Ranked variants of a minibinder against muconolactone delta-isomerase

The target was muconolactone delta-isomerase, a bacterial enzyme of aromatic compound breakdown. Its site consisted of a largely nonpolar helical surface bordered by charged side chains, together with adjoining strands and loops.

Target sequence: MVSLTIKTGVPREELMQAMPDEIRATVKLYLEGKIDQWYSRTDGQGVVFLVNGKDADEARTLMGDLPLARRGLAEFTYTPLSPLAPLKLLLQTPAAGPRNTP

Starting binder sequence (94 residues): SNRRRQLELLLRGFFGINEMSDEERLEFLKLLLSLMVPAFIEVFKKASKGDRPRVLRRARKLNEDLANSYLDDKHRKIFLAAVEEVLKRIAAIQ

Co-folded model of the target and the binder:
Amino acid sequence: MVSLTIKTGVPREELMQAMPDEIRATVKLYLEGKIDQWYSRTDGQGVVFLVNGKDADEARTLMGDLPLARRGLAEFTYTPLSPLAPLKLLLQTPAAGPRNTP
Amino acid sequence: SNRRRQLELLLRGFFGINEMSDEERLEFLKLLLSLMVPAFIEVFKKASKGDRPRVLRRARKLNEDLANSYLDDKHRKIFLAAVEEVLKRIAAIQ
């Protein structure tokens, strides 16, 4: 998971001018399967990407090429993800009694 | 200017569409689609023949998810008709 946050104090005009290129670059990553999901943050401060990659270094490379990153207008945080433990339990049965739970 | 209004609409929509009216949301998604078309074409042309159907499915899913999340039934039908026209033309590229 990658969280994109607009830096404080960035002029609105600079953000507006970057938006067409940012959108096109993000869509390319999505169509290529490098971004699996894309969400706007409800606090209005940025977006969240679910990035497909081997590791955090690949995600940093992909995000670093985005126009907002190249222009220094945004900050990025990276949270590695694994399958959720609750989803693992769902594969065992609705009866939910653990039998061979890891 | 109209360009400034469009850029402002892009910024508002990209970071928070829920502050928009129903008409602004349709306008935003149509504007977004027009900006995405060059990217759709570029990725489609670069994809192998075997991957092209997947590129089209991802493009369709992206726009369907946006329409389903943010548009009412009336505007959703208008938007998705435009999406299908775009994807049909892209699929014909050889």

Binder helix 1 lay against target M16, M19 and P20, helix 2 followed target I23, V27, K28 and L31, and helix 3 met target Y30 and L31. All structures and effects on binding were computed, and are plausible estimates rather than measurements. Each candidate was made from and compared with the reference, the best design up to that point.

Given A39Y in helix 2, binding was expected to diminish, and the starting design remained the reference. Alanine had rested against target V27, whereas tyrosine lay against target R24. Binder M36 and L62 gained contacts, but binder E42 and V43 lost theirs with target K28, including the E42 salt bridge. The ring was probably too bulky for this closely fitted position.

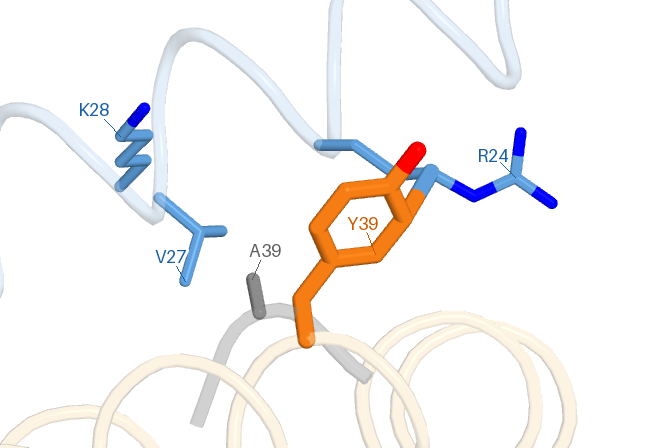
A39Y beside target R24, V27 and K28, with the old side chain in gray, the new one in orange and target residues in blue. Dashes in these pictures mark polar contacts in a single prediction; the description keeps to bonds found in a majority of the models.

Introduced into the reference, F15M did not alter predicted binding and was not kept. Phenylalanine in helix 1 had reached target I6, M19 and G46, while methionine met target Q45 and G46. A flexible nonpolar side chain apparently served about as well as the ring.

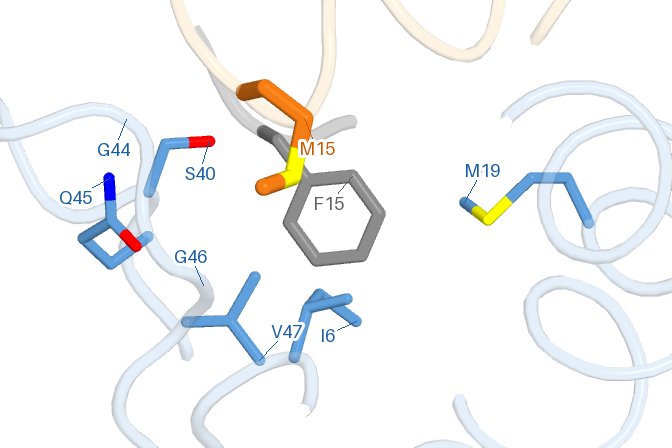
F15M among target I6, M19, Q45 and G46.

Predicted affinity for M36E was essentially unchanged, so methionine stayed. Both side chains touched target V27, which glutamate can do through its methylene groups. Nearby, binder L35 gained target I23 and R24, and binder A39 gained a contact with target K28 as binder V43 lost one.

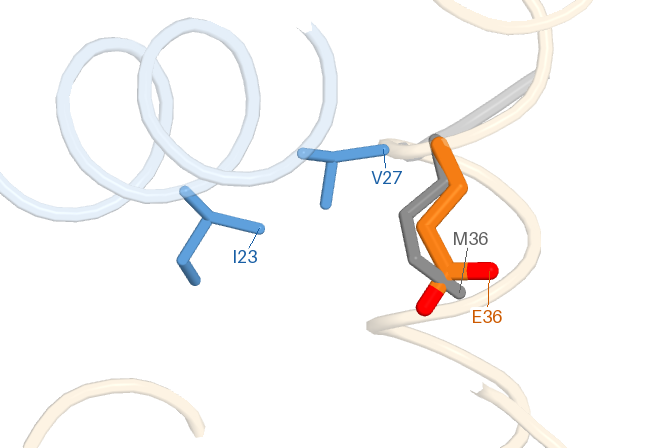
M36E near target I23 and V27.

With E42N, binding was expected to stay about the same, and the reference stood. Glutamate had lain against target K28 and formed a salt bridge with it, while the shorter, neutral asparagine hardly reached the lysine. This suggested that the ion pair contributed little, as is common where water competes for charged groups.

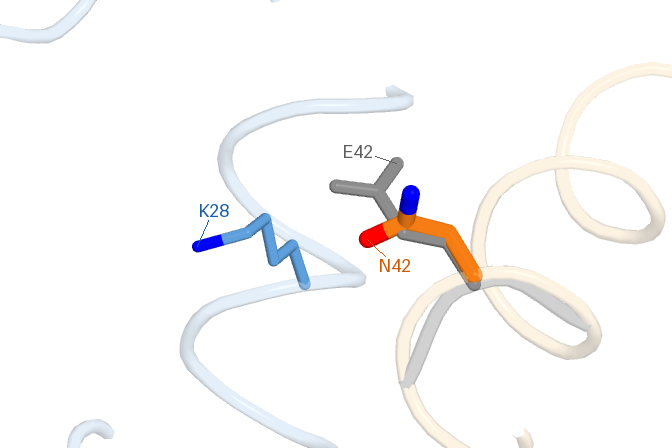
E42N beside target K28.

Made together, F14V and A59I strengthened predicted binding, and this candidate became the reference. Valine at position 14 kept the contact with target M19 and the backbone hydrogen bond to target S40, but gave up the ring's contacts with target I23, W38 and V47. In helix 3, isoleucine settled against target L31, which alanine had only grazed. Binder L10 and L62 gained target M19 and W38, respectively, and binder V43 lost target E32. Better filling beside target L31, or easier seating without the ring, could explain the gain, but neither mutation was tested alone.

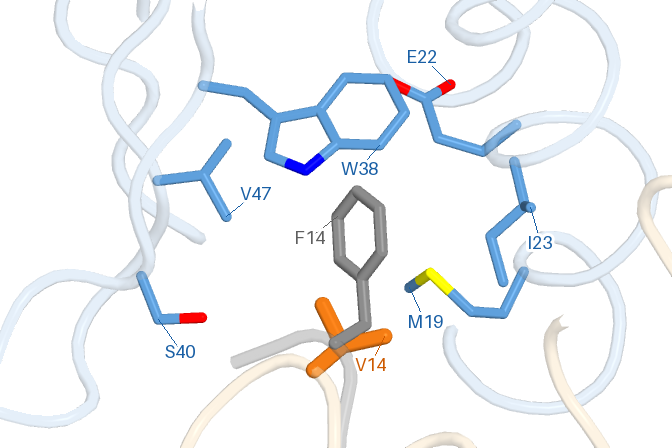
F14V among target M19, I23, W38, S40 and V47.

Modelled affinity for E42S was level with the reference, and the mutation was dropped. Serine lost the salt bridge and nearly all contact with target K28, while binder P38 picked up target R24. As with asparagine, the charge at position 42 appeared dispensable.

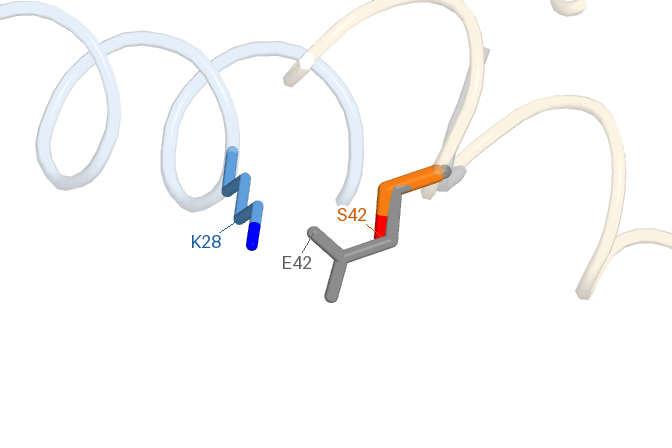
E42S beside target K28.

Given G16H, binding was expected to improve, and the mutation was carried forward. Glycine had made no stable contact with the target, whereas histidine reached G44 in a target loop. The new side chain probably extended the interface. Replacing a flexible glycine may also have steadied helix 1.

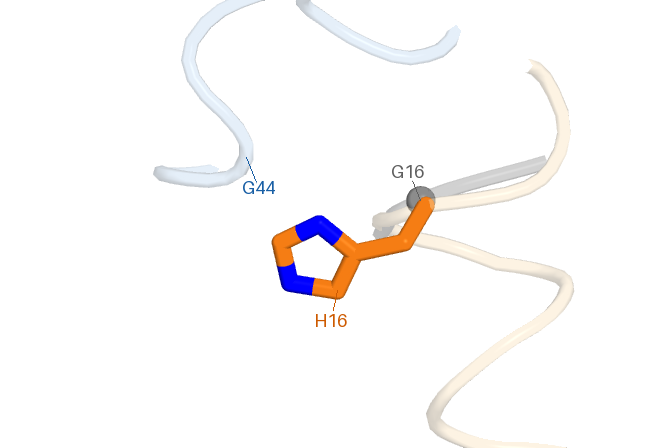
G16H beside target G44.

Placed in the new reference, V37E made no appreciable difference to predicted binding and was set aside. Neither side chain at this helix 2 position made lasting contact with the target, which probably explained the tolerance for a charge.

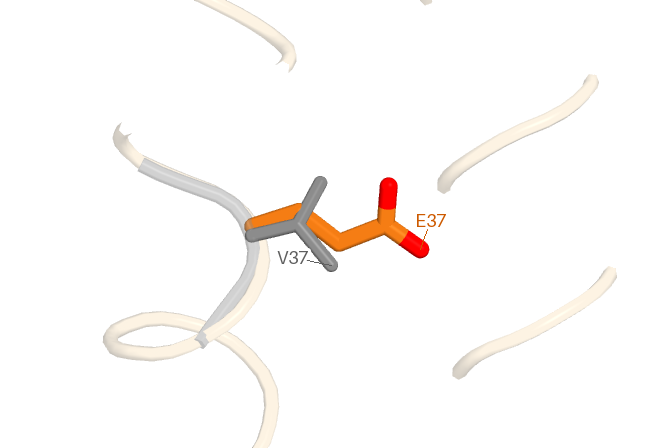
V37E, with no target residue close enough to be drawn.

For K61R, computed affinity was about the same, and lysine was retained. Both residues only brushed target Y30 from helix 3, so exchanging one positive side chain for another added no evident interaction.

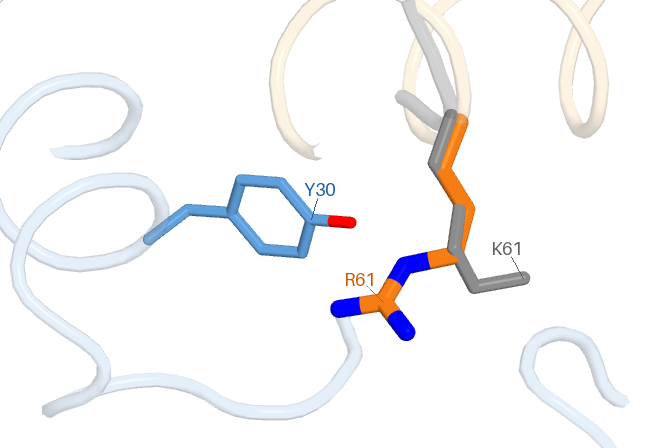
K61R near target Y30.

With L11Q, binding was expected to be unaltered, and the reference was kept. Leucine had contacted target R12, L15 and M16. The polar glutamine lost target L15, and the binder shifted on the site. The salt bridge from binder R4 to target E13 disappeared, as did the contacts of binder L7 with target P20 and binder E8 with target M16. Binder L10 gained target M16 and binder F15 gained target R12 and L15, which may have compensated.

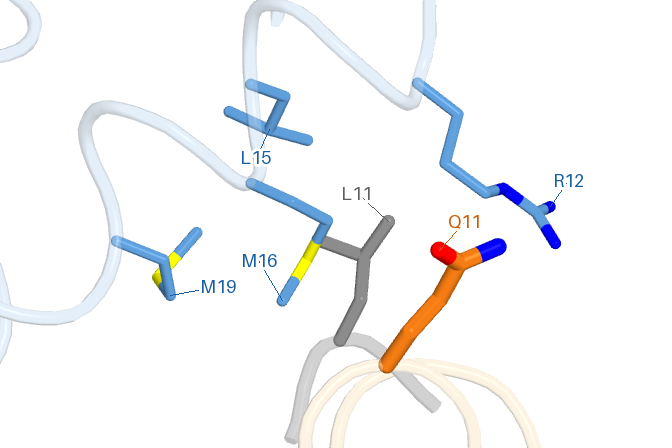
L11Q among target R12, L15, M16 and M19.

Swapped into the reference, L35V boosted predicted binding and was adopted. Valine preserved leucine's backbone hydrogen bond to target R24 and added contacts with target P20 and I23. In helix 1, binder R4 gained target M16 and binder L11 gained target M19. That a smaller residue touched more of the target suggested that it let both helices sit closer.

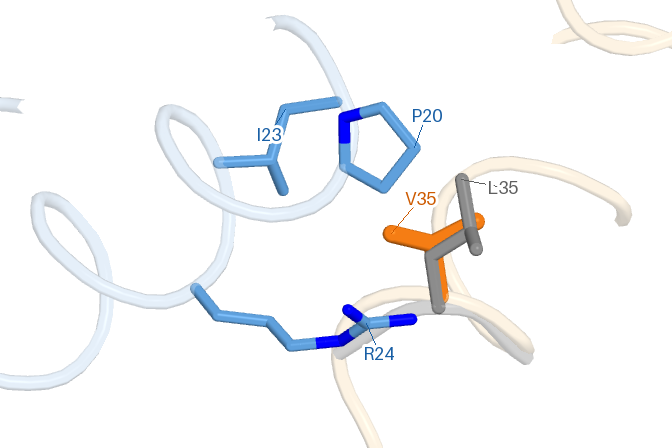
L35V beside target P20, I23 and R24.

Predicted affinity for V14S combined with L62F was little changed, and neither was kept. Serine lost the contact with target M19 but, like phenylalanine and valine before it, made the backbone hydrogen bond to target S40. Phenylalanine at position 62 met target Y30 and W38, just as leucine had. Binder M36 gained target I23 and binder A39 lost target V27. The two mutations could each have been neutral or could have offset one another.

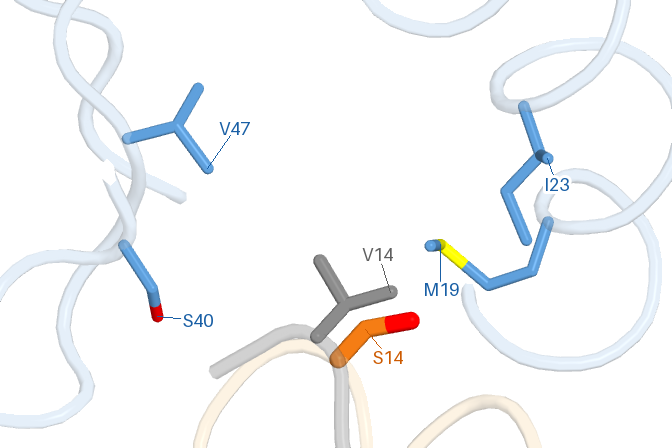
V14S among target M19, I23, S40 and V47.

Given R4H, binding was expected to remain similar, so arginine stayed. Histidine replaced the salt bridge to target E13 with a hydrogen bond and still lay against target M16. A polar partner without a full charge seemed sufficient here.

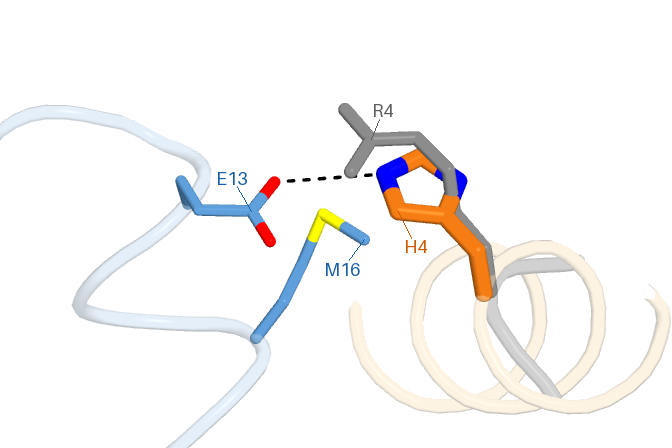
R4H beside target E13 and M16.

Introduced into the reference, F40S left modelled binding about where it was and was not adopted. The ring had covered target V27 and L31, which serine scarcely reached, and binder A39 also lost target V27. A new salt bridge from binder E8 to target R12 and a contact between binder V14 and target I23 may have made up the difference.

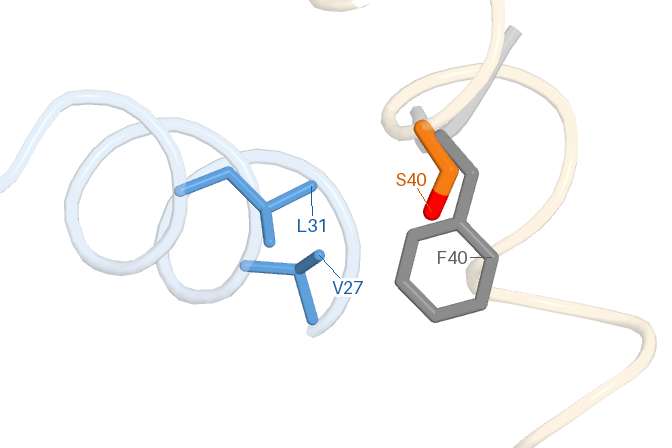
F40S near target V27 and L31.

For R3Q together with F15Y, predicted affinity was unaltered, and the reference stood. Arginine had only skimmed target Q17, and glutamine made no stable contact. Tyrosine reproduced the contacts of phenylalanine with target I6, M19, G46 and V47, so its hydroxyl appeared to be accommodated.

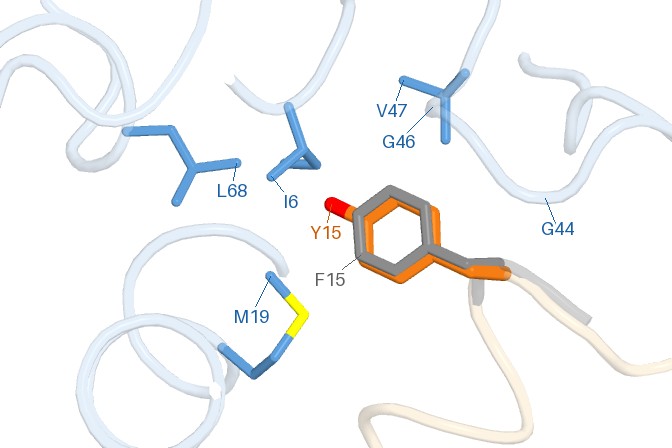
F15Y among target I6, M19, G46 and V47.

With A39E, binding was expected to be about the same, and alanine was retained. Both residues touched target R24, V27 and K28, but with glutamate present, binder E42 and V43 lost their interactions with target K28. Those losses had also accompanied A39Y, so they alone were unlikely to explain that candidate's lower rank. A flexible acidic side chain may suit the two basic target residues better than a rigid ring, although the two mutations were made in different references.

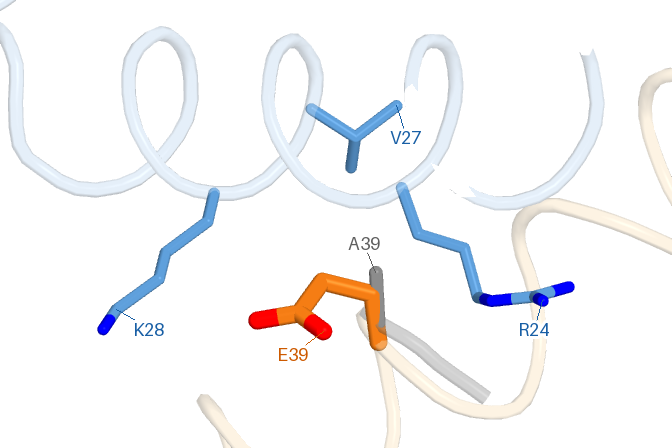
A39E beside target R24, V27 and K28.

The best design overall carried F14V, G16H, L35V and A59I. It ranked far above the starting design in predicted binding, and its interface was modelled with confidence.

Final binder sequence: SNRRRQLELLLRGVFHINEMSDEERLEFLKLLLSVMVPAFIEVFKKASKGDRPRVLRRIRKLNEDLANSYLDDKHRKIFLAAVEEVLKRIAAIQ

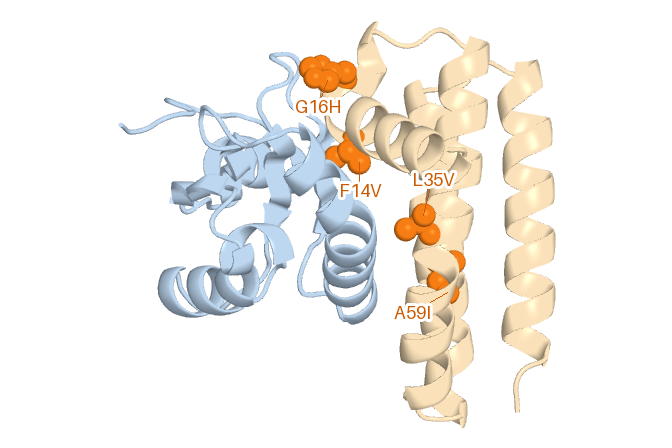
The final complex, with the target in pale blue, the binder in pale orange and side chains that differ from the start as orange spheres.

The predictions favored a mostly nonpolar face spread over three binder helices, with side chains sized to fit. In helix 1, binder L7, L10 and L11 covered the target surface from R12 to I23. Position 14 supplied a backbone hydrogen bond to target S40 with every side chain tried, position 15 accepted an aromatic residue or methionine near target G46, and histidine was preferred to glycine at position 16, beside target G44. In helix 2, valine was preferred to leucine at position 35, against target P20 and I23, while binder M36, A39, F40 and V43 covered the patch around target V27 and L31. In helix 3, binder R58 hydrogen-bonded to the backbone of target Y30 and I35, though it was never varied, and binder L62 met target Y30 and W38. Isoleucine at position 59, against target L31, was favored jointly with valine at position 14.

The main thing to avoid, according to the predictions, was a bulky ring at binder position 39. The salt bridges to target E13 and K28 could each be given up, and polar replacements at binder positions 11, 36 and 40 were individually tolerated without benefit. The predicted gains accompanied a closer nonpolar fit along the target's helical surface and added reach toward its G44 loop.